Client: How does a nanobody grip a patch of helix, loop and strand where charged side chains surround small alanines? The target is a bacterial putative oxidoreductase, possibly just one domain of it.

Target: MSQPLSFVVLGATGGIGSELCRRLAAKGARLTIGGRNESKLAELAAELRAHAYVVDATQGDQVDRLFDEAIRVNGVIHGVAHCVGSLLLKPAHLTSDAEWSATLETNLTSAFFTVRAAARTMMRLGDL

Starting nanobody: EVQLVESGGGLVQAGGSLRLSCVASGITIGNGMMAWYRQPPGNERDWVATIGRNTSVYADSVKGRFTVSRDNAKNTLYLQMNSLEPEDTATYYCWDNYNNIWGQGTLVTVSS

In silico complex, binder last:
């Protein structure tokens, strides 16, 4: 007897993230969804009956906490989707150090935190 | 044991008001995400309202008429329902997102 697959989705309230969540839920997946916007997250969680946690993916401890909660609720994680990102459409000579740093945090550092949390969690659970 | 118990349902005339309560035991509801759903006779369970740490969101069909709130001292979630319509007739359920726990439901019947 097969059990529903369990996914963690970060950036769940964005365009790509929310569409992915809807498609996974339509296939019977159990979802743990994370995002910064509480109102949008609450609406999506209600729509999909998903477990939801407000997280800032640029904060490694919050990402770790999301994965801990996914394990507490579902016992297992079969897949992870990192839908966090932003596009900086600005010429290089007009981009401030602060804008560049924020772009790296959102697009690169957050992805590392997700991969790190997933690796630690899935290695503890073994190959599932 | 963790339980959610709804109460406050009953028969009310259209235009009337009711306040539903959902008392949690075995957990502290705190600022966690919690919701109200309803199941009209012969239909699926529909979302009504969600309360989070800093916000409350409502289904379009109940906006302006229903208010979700909670009282942490009483470990209780509330749904204030005003301007009730016959279409609001349903069994109302409380849901705790963190633990994925449902209450047993309380019946609301709105007569025309």
């Amino acid at each position: 007897m097969s059990q529903p697959l369990s996914f963690v989705v970060l950036g769940a309230t964005g365009g790509i993230g929310s569409e992915l969540c809807r498609r996974l839920a339509a296939k019977g997946a159990r979802l743990t969804i994370g995002g910064r916007n509480e109102s949008k997250l609450a609406e999506l969680a209600a729509e999909l009956r998903a477990h939801a946690y407000v997280v800032d993916a640029t904060q490694g401890d919050q990402v770790d906490r999301l994965f801990d909660e996914a394990i507490r609720v579902n016992g297992v994680i079969h897949g992870v989707a990192h839908c966090v990102g932003s596009l900086l459409l600005k010429p290089a000579h007009l981009t401030s150090d602060a804008e560049w740093s924020a772009t790296l945090e959102t697009n690169l550092t957050s992805a590392f935190f997700t991969v790190r949390a997933a690796a630690r969690t899935m290695m503890r659970l073994g190959d599932l | 044991e963790v339980q959610l118990v709804e109460s406050g349902g009953g028969l009310v005339q259209a235009g009337g008001s009711l306040r539903l309560s959902c008392v949690a035991s075995g957990i502290t509801i705190g600022n966690g995400m919690m919701a109200w759903y309803r199941q009209p006779p012969g239909n699926e369970r529909d979302w009504v309202a969600t309360i989070g740490r800093n916000t409350s969101v409502y289904a379009d069909s109940v906006k302006g008429r229903f208010t979700v709130s909670r009282d942490n001292a009483k470990n209780t979630l509330y749904l204030q329902m005003n301007s009730l319509e016959p279409e609001d007739t349903a069994t109302y359920y409380c849901w705790d997102n963190y633990n994925n726990i449902w209450g047993q439901g309380t019946l609301v019947t709105v007569s025309s």

Consultant: Burying charges costs them their water, while alanines offer little surface to hold. Every structure and binding effect here is computed, not measured. Numbering runs sequentially along each chain, without an antibody scheme. Each step is compared with the template, the best design so far.

Client: What does Thr55→His do in the binder's CDR2?

Consultant: It is predicted to be deleterious. Thr55 rests against target Glu38 and Ser39, its backbone hydrogen-bonding to Glu38. With histidine, no reliable complex emerges, perhaps because the ring is too bulky.

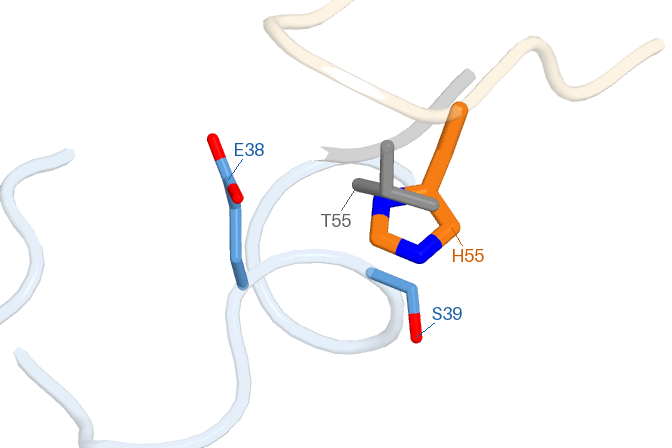
Thr55→His beside target Glu38 and Ser39, with the old side chain gray, the new one orange and target residues blue. The close-ups each come from a single predicted structure, whose polar contacts are dashed; a bond that most other predictions lack is treated as absent in the text.

Client: And Thr50→Lys, also in CDR2?

Consultant: That is a poorer predicted binder. Thr50 lies against target Ala42, whereas the lysine variant has no dependable placement. A long, charged side chain probably fits badly over this small nonpolar residue.

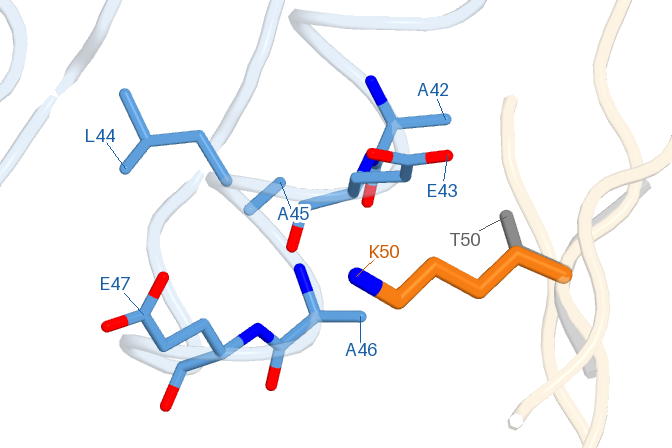
Thr50→Lys, overlaid on the earlier pose, near target Ala42, Glu43 and Ala46.

Client: What about Thr55→His + Tyr98→Asp?

Consultant: The pair is predicted to diminish binding. In CDR3, Tyr98 contacts target Tyr53, Glu69 and Arg72, hydrogen-bonding to Glu69 and, through its backbone, to Arg72. The variant's pose is uncertain. Aspartate might repel Glu69, but His55 alone is already unfavorable.

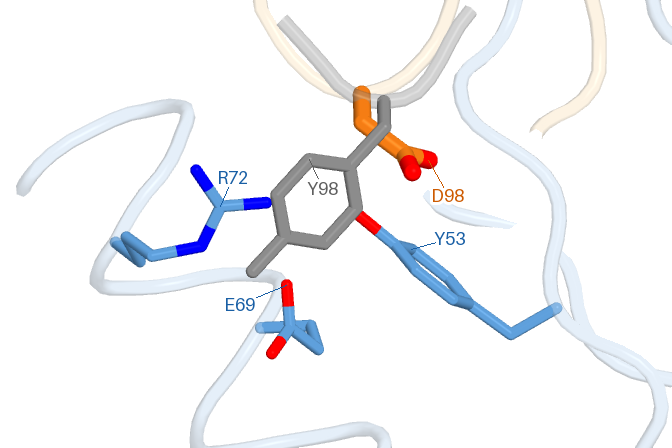
Tyr98→Asp with target Tyr53, Glu69 and Arg72.

Client: How does Gly52→Ala + Arg53→Asn fare in CDR2?

Consultant: It is predicted to be deleterious. Binder Gly52 only grazes target Glu38, to which the backbone of Arg53 bonds. No convincing pose remains. Losing glycine's flexibility could distort the loop, though neither replacement is isolated.

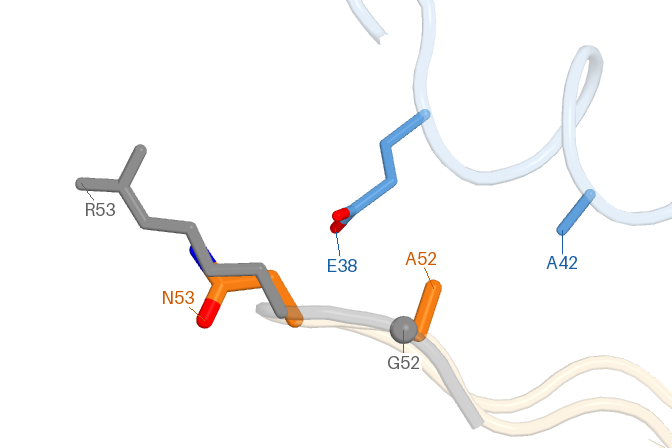
Gly52→Ala + Arg53→Asn near target Glu38 and Ala42.

Client: And Asn54→Leu + Asn100→Leu?

Consultant: This makes a poorer predicted binder, with no trustworthy pose. In the template, CDR2's Asn54 bonds through its backbone to target Glu38, and CDR3's Asn100 leans on target His51. Leucine may suit these polar surroundings less well, at either position or both.

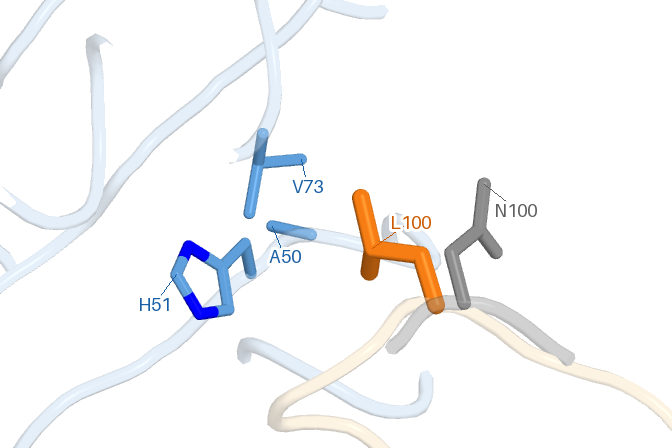
Asn100→Leu near target Ala50, His51 and Val73.

Client: What happens with Met33→Val + Arg53→Asn?

Consultant: Binding is predicted to diminish. Met33, in CDR1, covers target Ala42 and Ala52, while Arg53 has its backbone bond to target Glu38. The variant cannot be placed reliably. Valine may be too short to cover the alanines, but Asn53 could also be responsible.

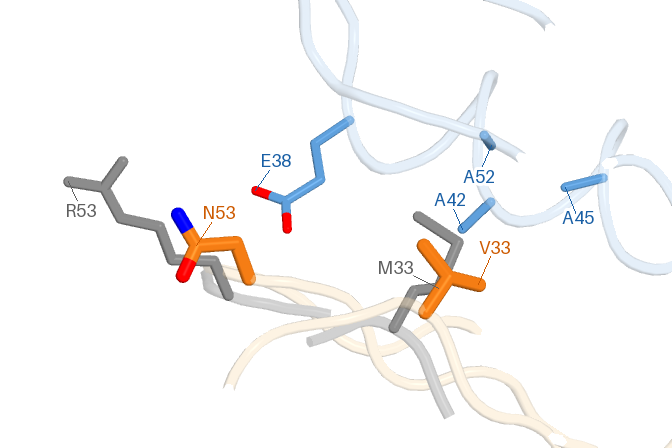
Met33→Val + Arg53→Asn with target Glu38, Ala42 and Ala52.

Client: And Val57→Tyr in CDR2?

Consultant: The replacement is predicted to be deleterious. Val57 sits against Ser39 and Glu43 on the target helix. Tyrosine yields no credible complex, suggesting too little room for its ring.

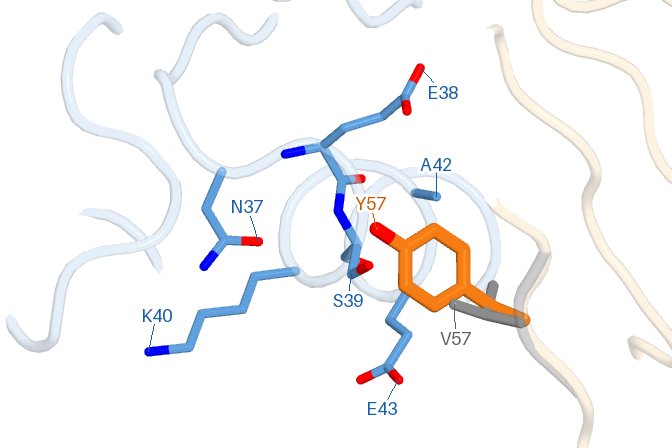
Val57→Tyr, overlaid on the earlier pose, near target Ser39, Ala42 and Glu43.

Client: What about Arg53→Glu + Tyr98→Leu?

Consultant: This is a better predicted binder and becomes the template. Glu53 keeps the backbone bond to target Glu38, which needs no particular side chain. Leu98 still packs against target Tyr53 and bonds through its backbone to Arg72, but gives up the Glu69 contacts and the packing on Arg72. These contacts do not explain the gain, and neither replacement can be credited alone.

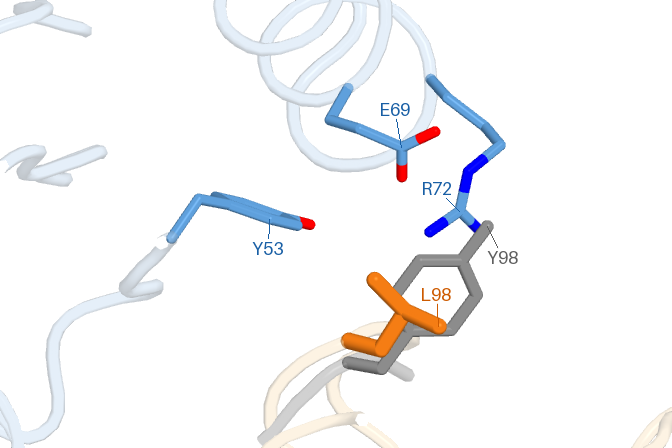
Tyr98→Leu with target Tyr53, Glu69 and Arg72.

Client: From there, Val57→Ser + Leu98→His?

Consultant: Together they are predicted to diminish binding sharply, leaving the pose unresolved. Here Val57 covers target Ser39, Ala42 and Glu43, and Leu98 meets target Tyr53. Both replacements make a nonpolar contact more polar, a plausible cost at either site.

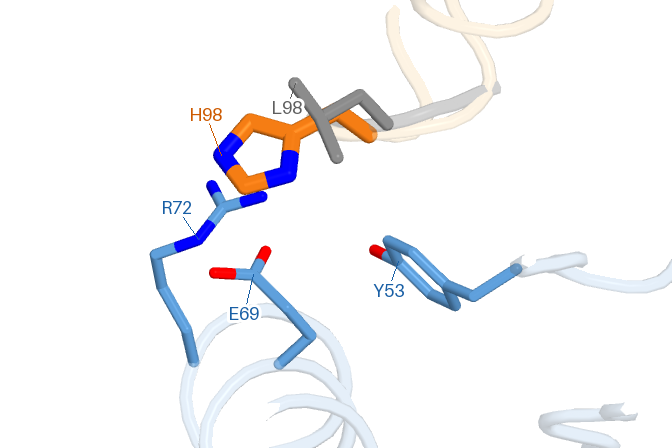
Leu98→His, overlaid on the earlier pose, with target Tyr53, Glu69 and Arg72.

Client: And Thr55→Ser?

Consultant: It is a poorer predicted binder. Serine keeps the backbone bond to target Glu38 and adds a side-chain one, but loses threonine's packing there. Binder Asn97 also loses its bond to the backbone of target Ala50. Threonine's methyl group may be worth more than an extra hydrogen bond.

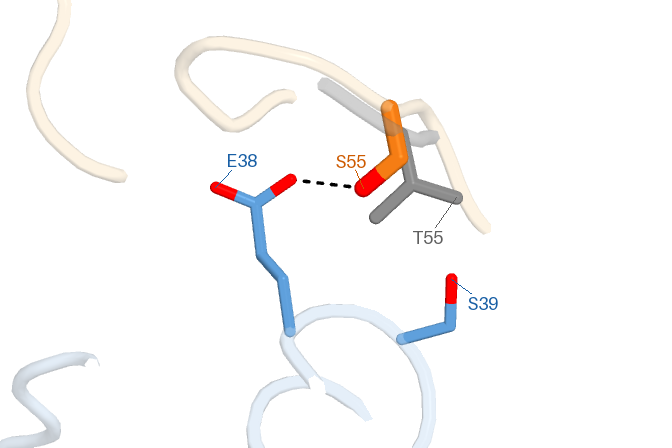
Thr55→Ser beside target Glu38 and Ser39.

Client: What does Asn97→Thr do in CDR3?

Consultant: It is predicted to be strongly deleterious. Asn97 hydrogen-bonds to the backbone of target Ala50 and Ala52 and packs against His51. With threonine, the pose becomes unreliable. An amide can donate and accept hydrogen bonds along a strand edge, at distances the shorter hydroxyl probably cannot match.

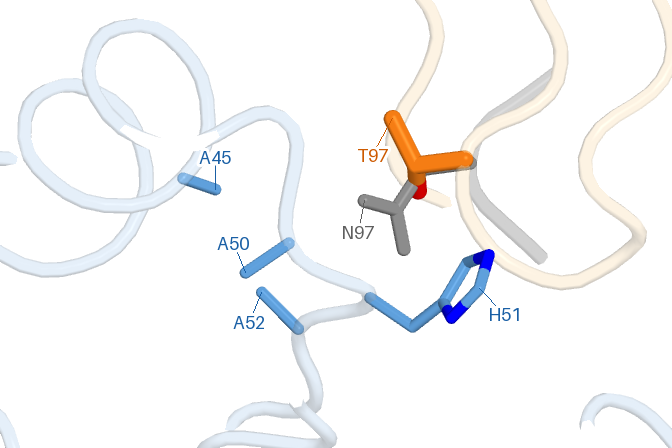
Asn97→Thr, overlaid on the earlier pose, with target Ala50, His51 and Ala52.

Client: And Gly52→Leu + Asn97→Lys?

Consultant: That gives a much poorer predicted binder, without a dependable pose. Leucine adds bulk where glycine just brushes target Glu38, and lysine removes the amide that bonds to the target backbone. The threonine result suggests losing Asn97 could suffice, but Leu52 may contribute.

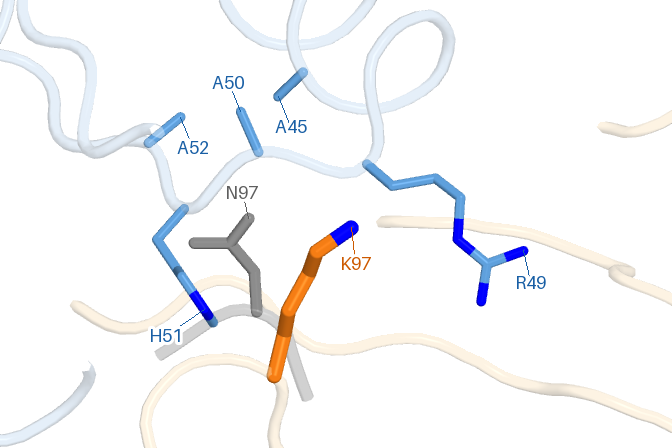
Asn97→Lys near target Ala50, His51 and Ala52.

Client: What about Leu98→Thr + Asn100→Gly?

Consultant: The combination is predicted to diminish binding. Thr98 only skims target Tyr53, Glu69 and Arg72, losing leucine's packing and backbone bond. Gly100 hardly reaches target His51, where asparagine packed, and Asn97 loses its bond to target Ala50. Shrinking both side chains seems to loosen CDR3.

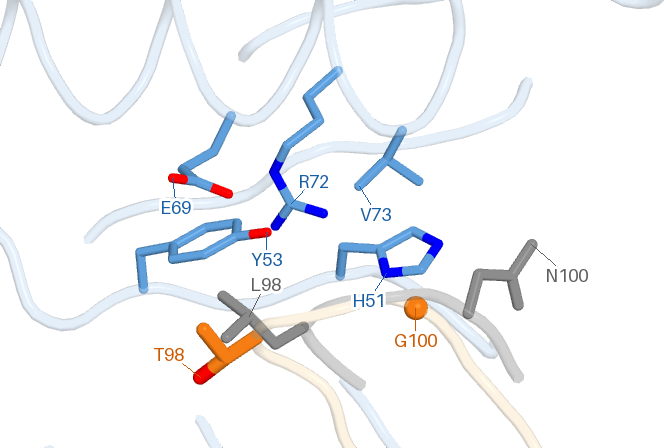
Leu98→Thr + Asn100→Gly with target His51, Tyr53, Glu69 and Arg72.

Client: How does Met33→Phe fare?

Consultant: It is predicted to be highly beneficial and is carried into the template. Methionine here contacts target Leu41, Ala42 and Ala52; phenylalanine keeps these and adds Glu38. Its broad, rigid ring probably fills the nonpolar patch between helix and strand more completely.

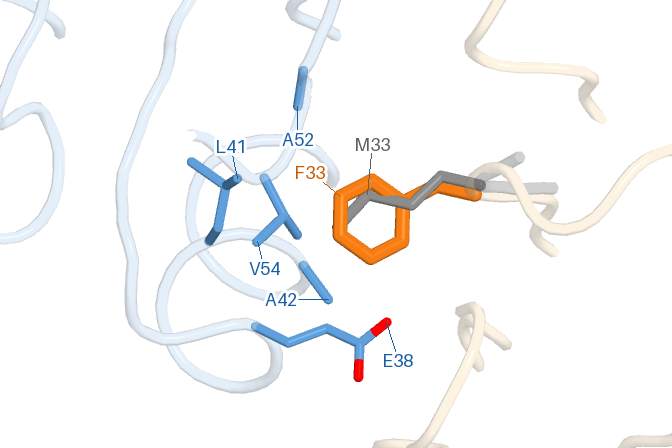
Met33→Phe among target Glu38, Leu41, Ala42, Ala52 and Val54.

Client: And Phe33→Tyr?

Consultant: Binding is predicted to diminish greatly. Tyrosine touches the same residues and adds a hydrogen bond to the backbone of target Glu38. However, binder Thr55 loses its backbone bond to Glu38 and its packing on target Ser39, hydrogen-bonding to Ser39 instead. The hydroxyl may be costly to bury and may displace CDR2.

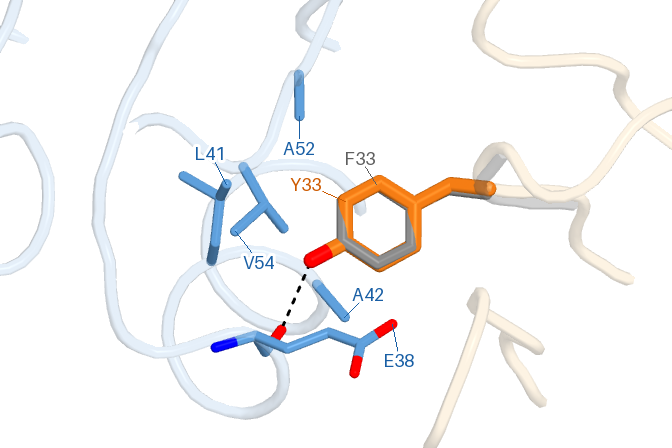
Phe33→Tyr among target Glu38, Leu41, Ala42, Ala52 and Val54.

Client: What about Thr55→Arg + Val57→Thr?

Consultant: This is a far poorer predicted binder. Thr55 fits against target Glu38 and Ser39, and Val57 against Ser39 and Glu43; the variant has no convincing placement. Despite the nearby glutamates, arginine may be too large, or the new hydroxyl at 57 may spoil the packing.

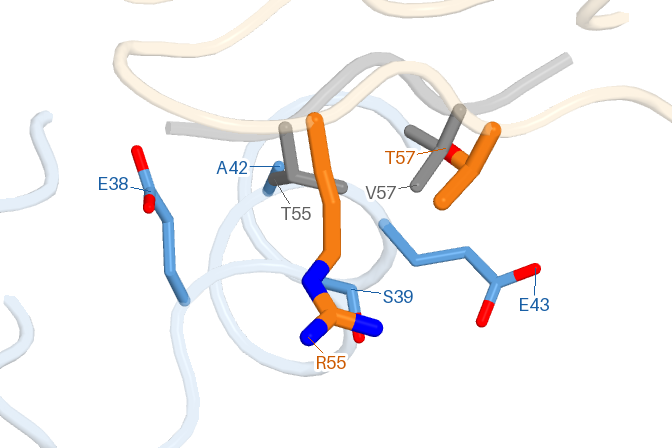
Thr55→Arg + Val57→Thr with target Glu38, Ser39, Ala42 and Glu43.

Client: And Thr50→Ala?

Consultant: It is predicted to boost binding and becomes the template. Threonine packs on target Ala42, while alanine only brushes Ala42 and Ala46. Elsewhere, binder Phe33 gains packing on target Val54, Tyr37 on Ala46, and Trp47 on Glu43. Binder Thr55 loses its backbone bond to Glu38, and Asn99 its bond to Arg72. A smaller side chain may let its neighbors settle closer, which also fits lysine's poor showing.

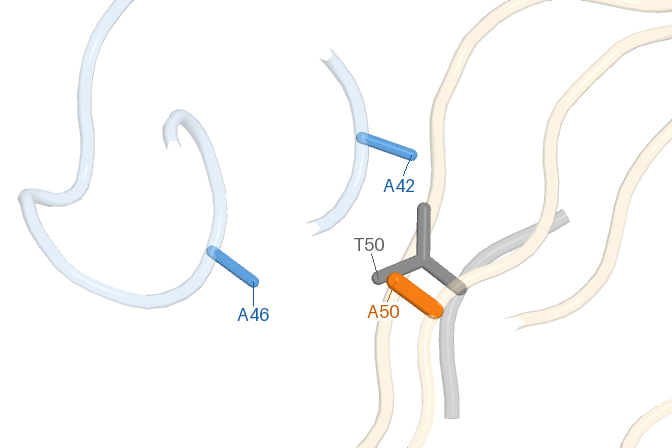
Thr50→Ala near target Ala42 and Ala46.

Client: Which design is best overall?

Consultant: The one carrying Met33→Phe + Thr50→Ala + Arg53→Glu + Tyr98→Leu, a far better predicted binder than the start, with a confidently modelled interface.

Final nanobody: EVQLVESGGGLVQAGGSLRLSCVASGITIGNGFMAWYRQPPGNERDWVAAIGENTSVYADSVKGRFTVSRDNAKNTLYLQMNSLEPEDTATYYCWDNLNNIWGQGTLVTVSS

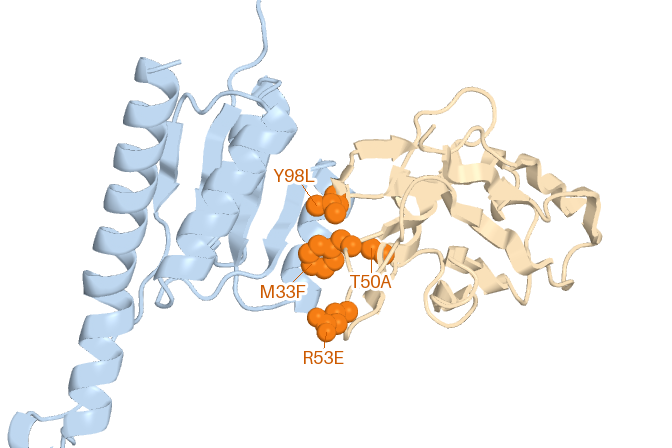
The final complex, with the target pale blue, the binder pale orange and side chains that differ from the start as orange spheres.

Client: So what does this target want from a binder?

Consultant: The predictions favor phenylalanine at binder position 33, over the nonpolar patch around target Leu41 and Ala42, and a small residue at 50. Compact, branched Thr55 and Val57 suit the helix, while the backbone at 53 and 54 holds target Glu38. In CDR3, they favor Asn97's amide against the target backbone, with Leu98 on target Tyr53 and Asn100 on His51, though evidence for Leu98, Asn100 and Glu53 comes only from paired replacements. Binder Tyr37, Arg45, Trp47, Trp95 and Trp102, never varied, complete the interface around target Ala46 and Arg49.

The predictions argue against a hydroxyl on the ring at 33, bulk at 50, 55 or 57, losing the amide at 97, and trading close packing for an extra hydrogen bond.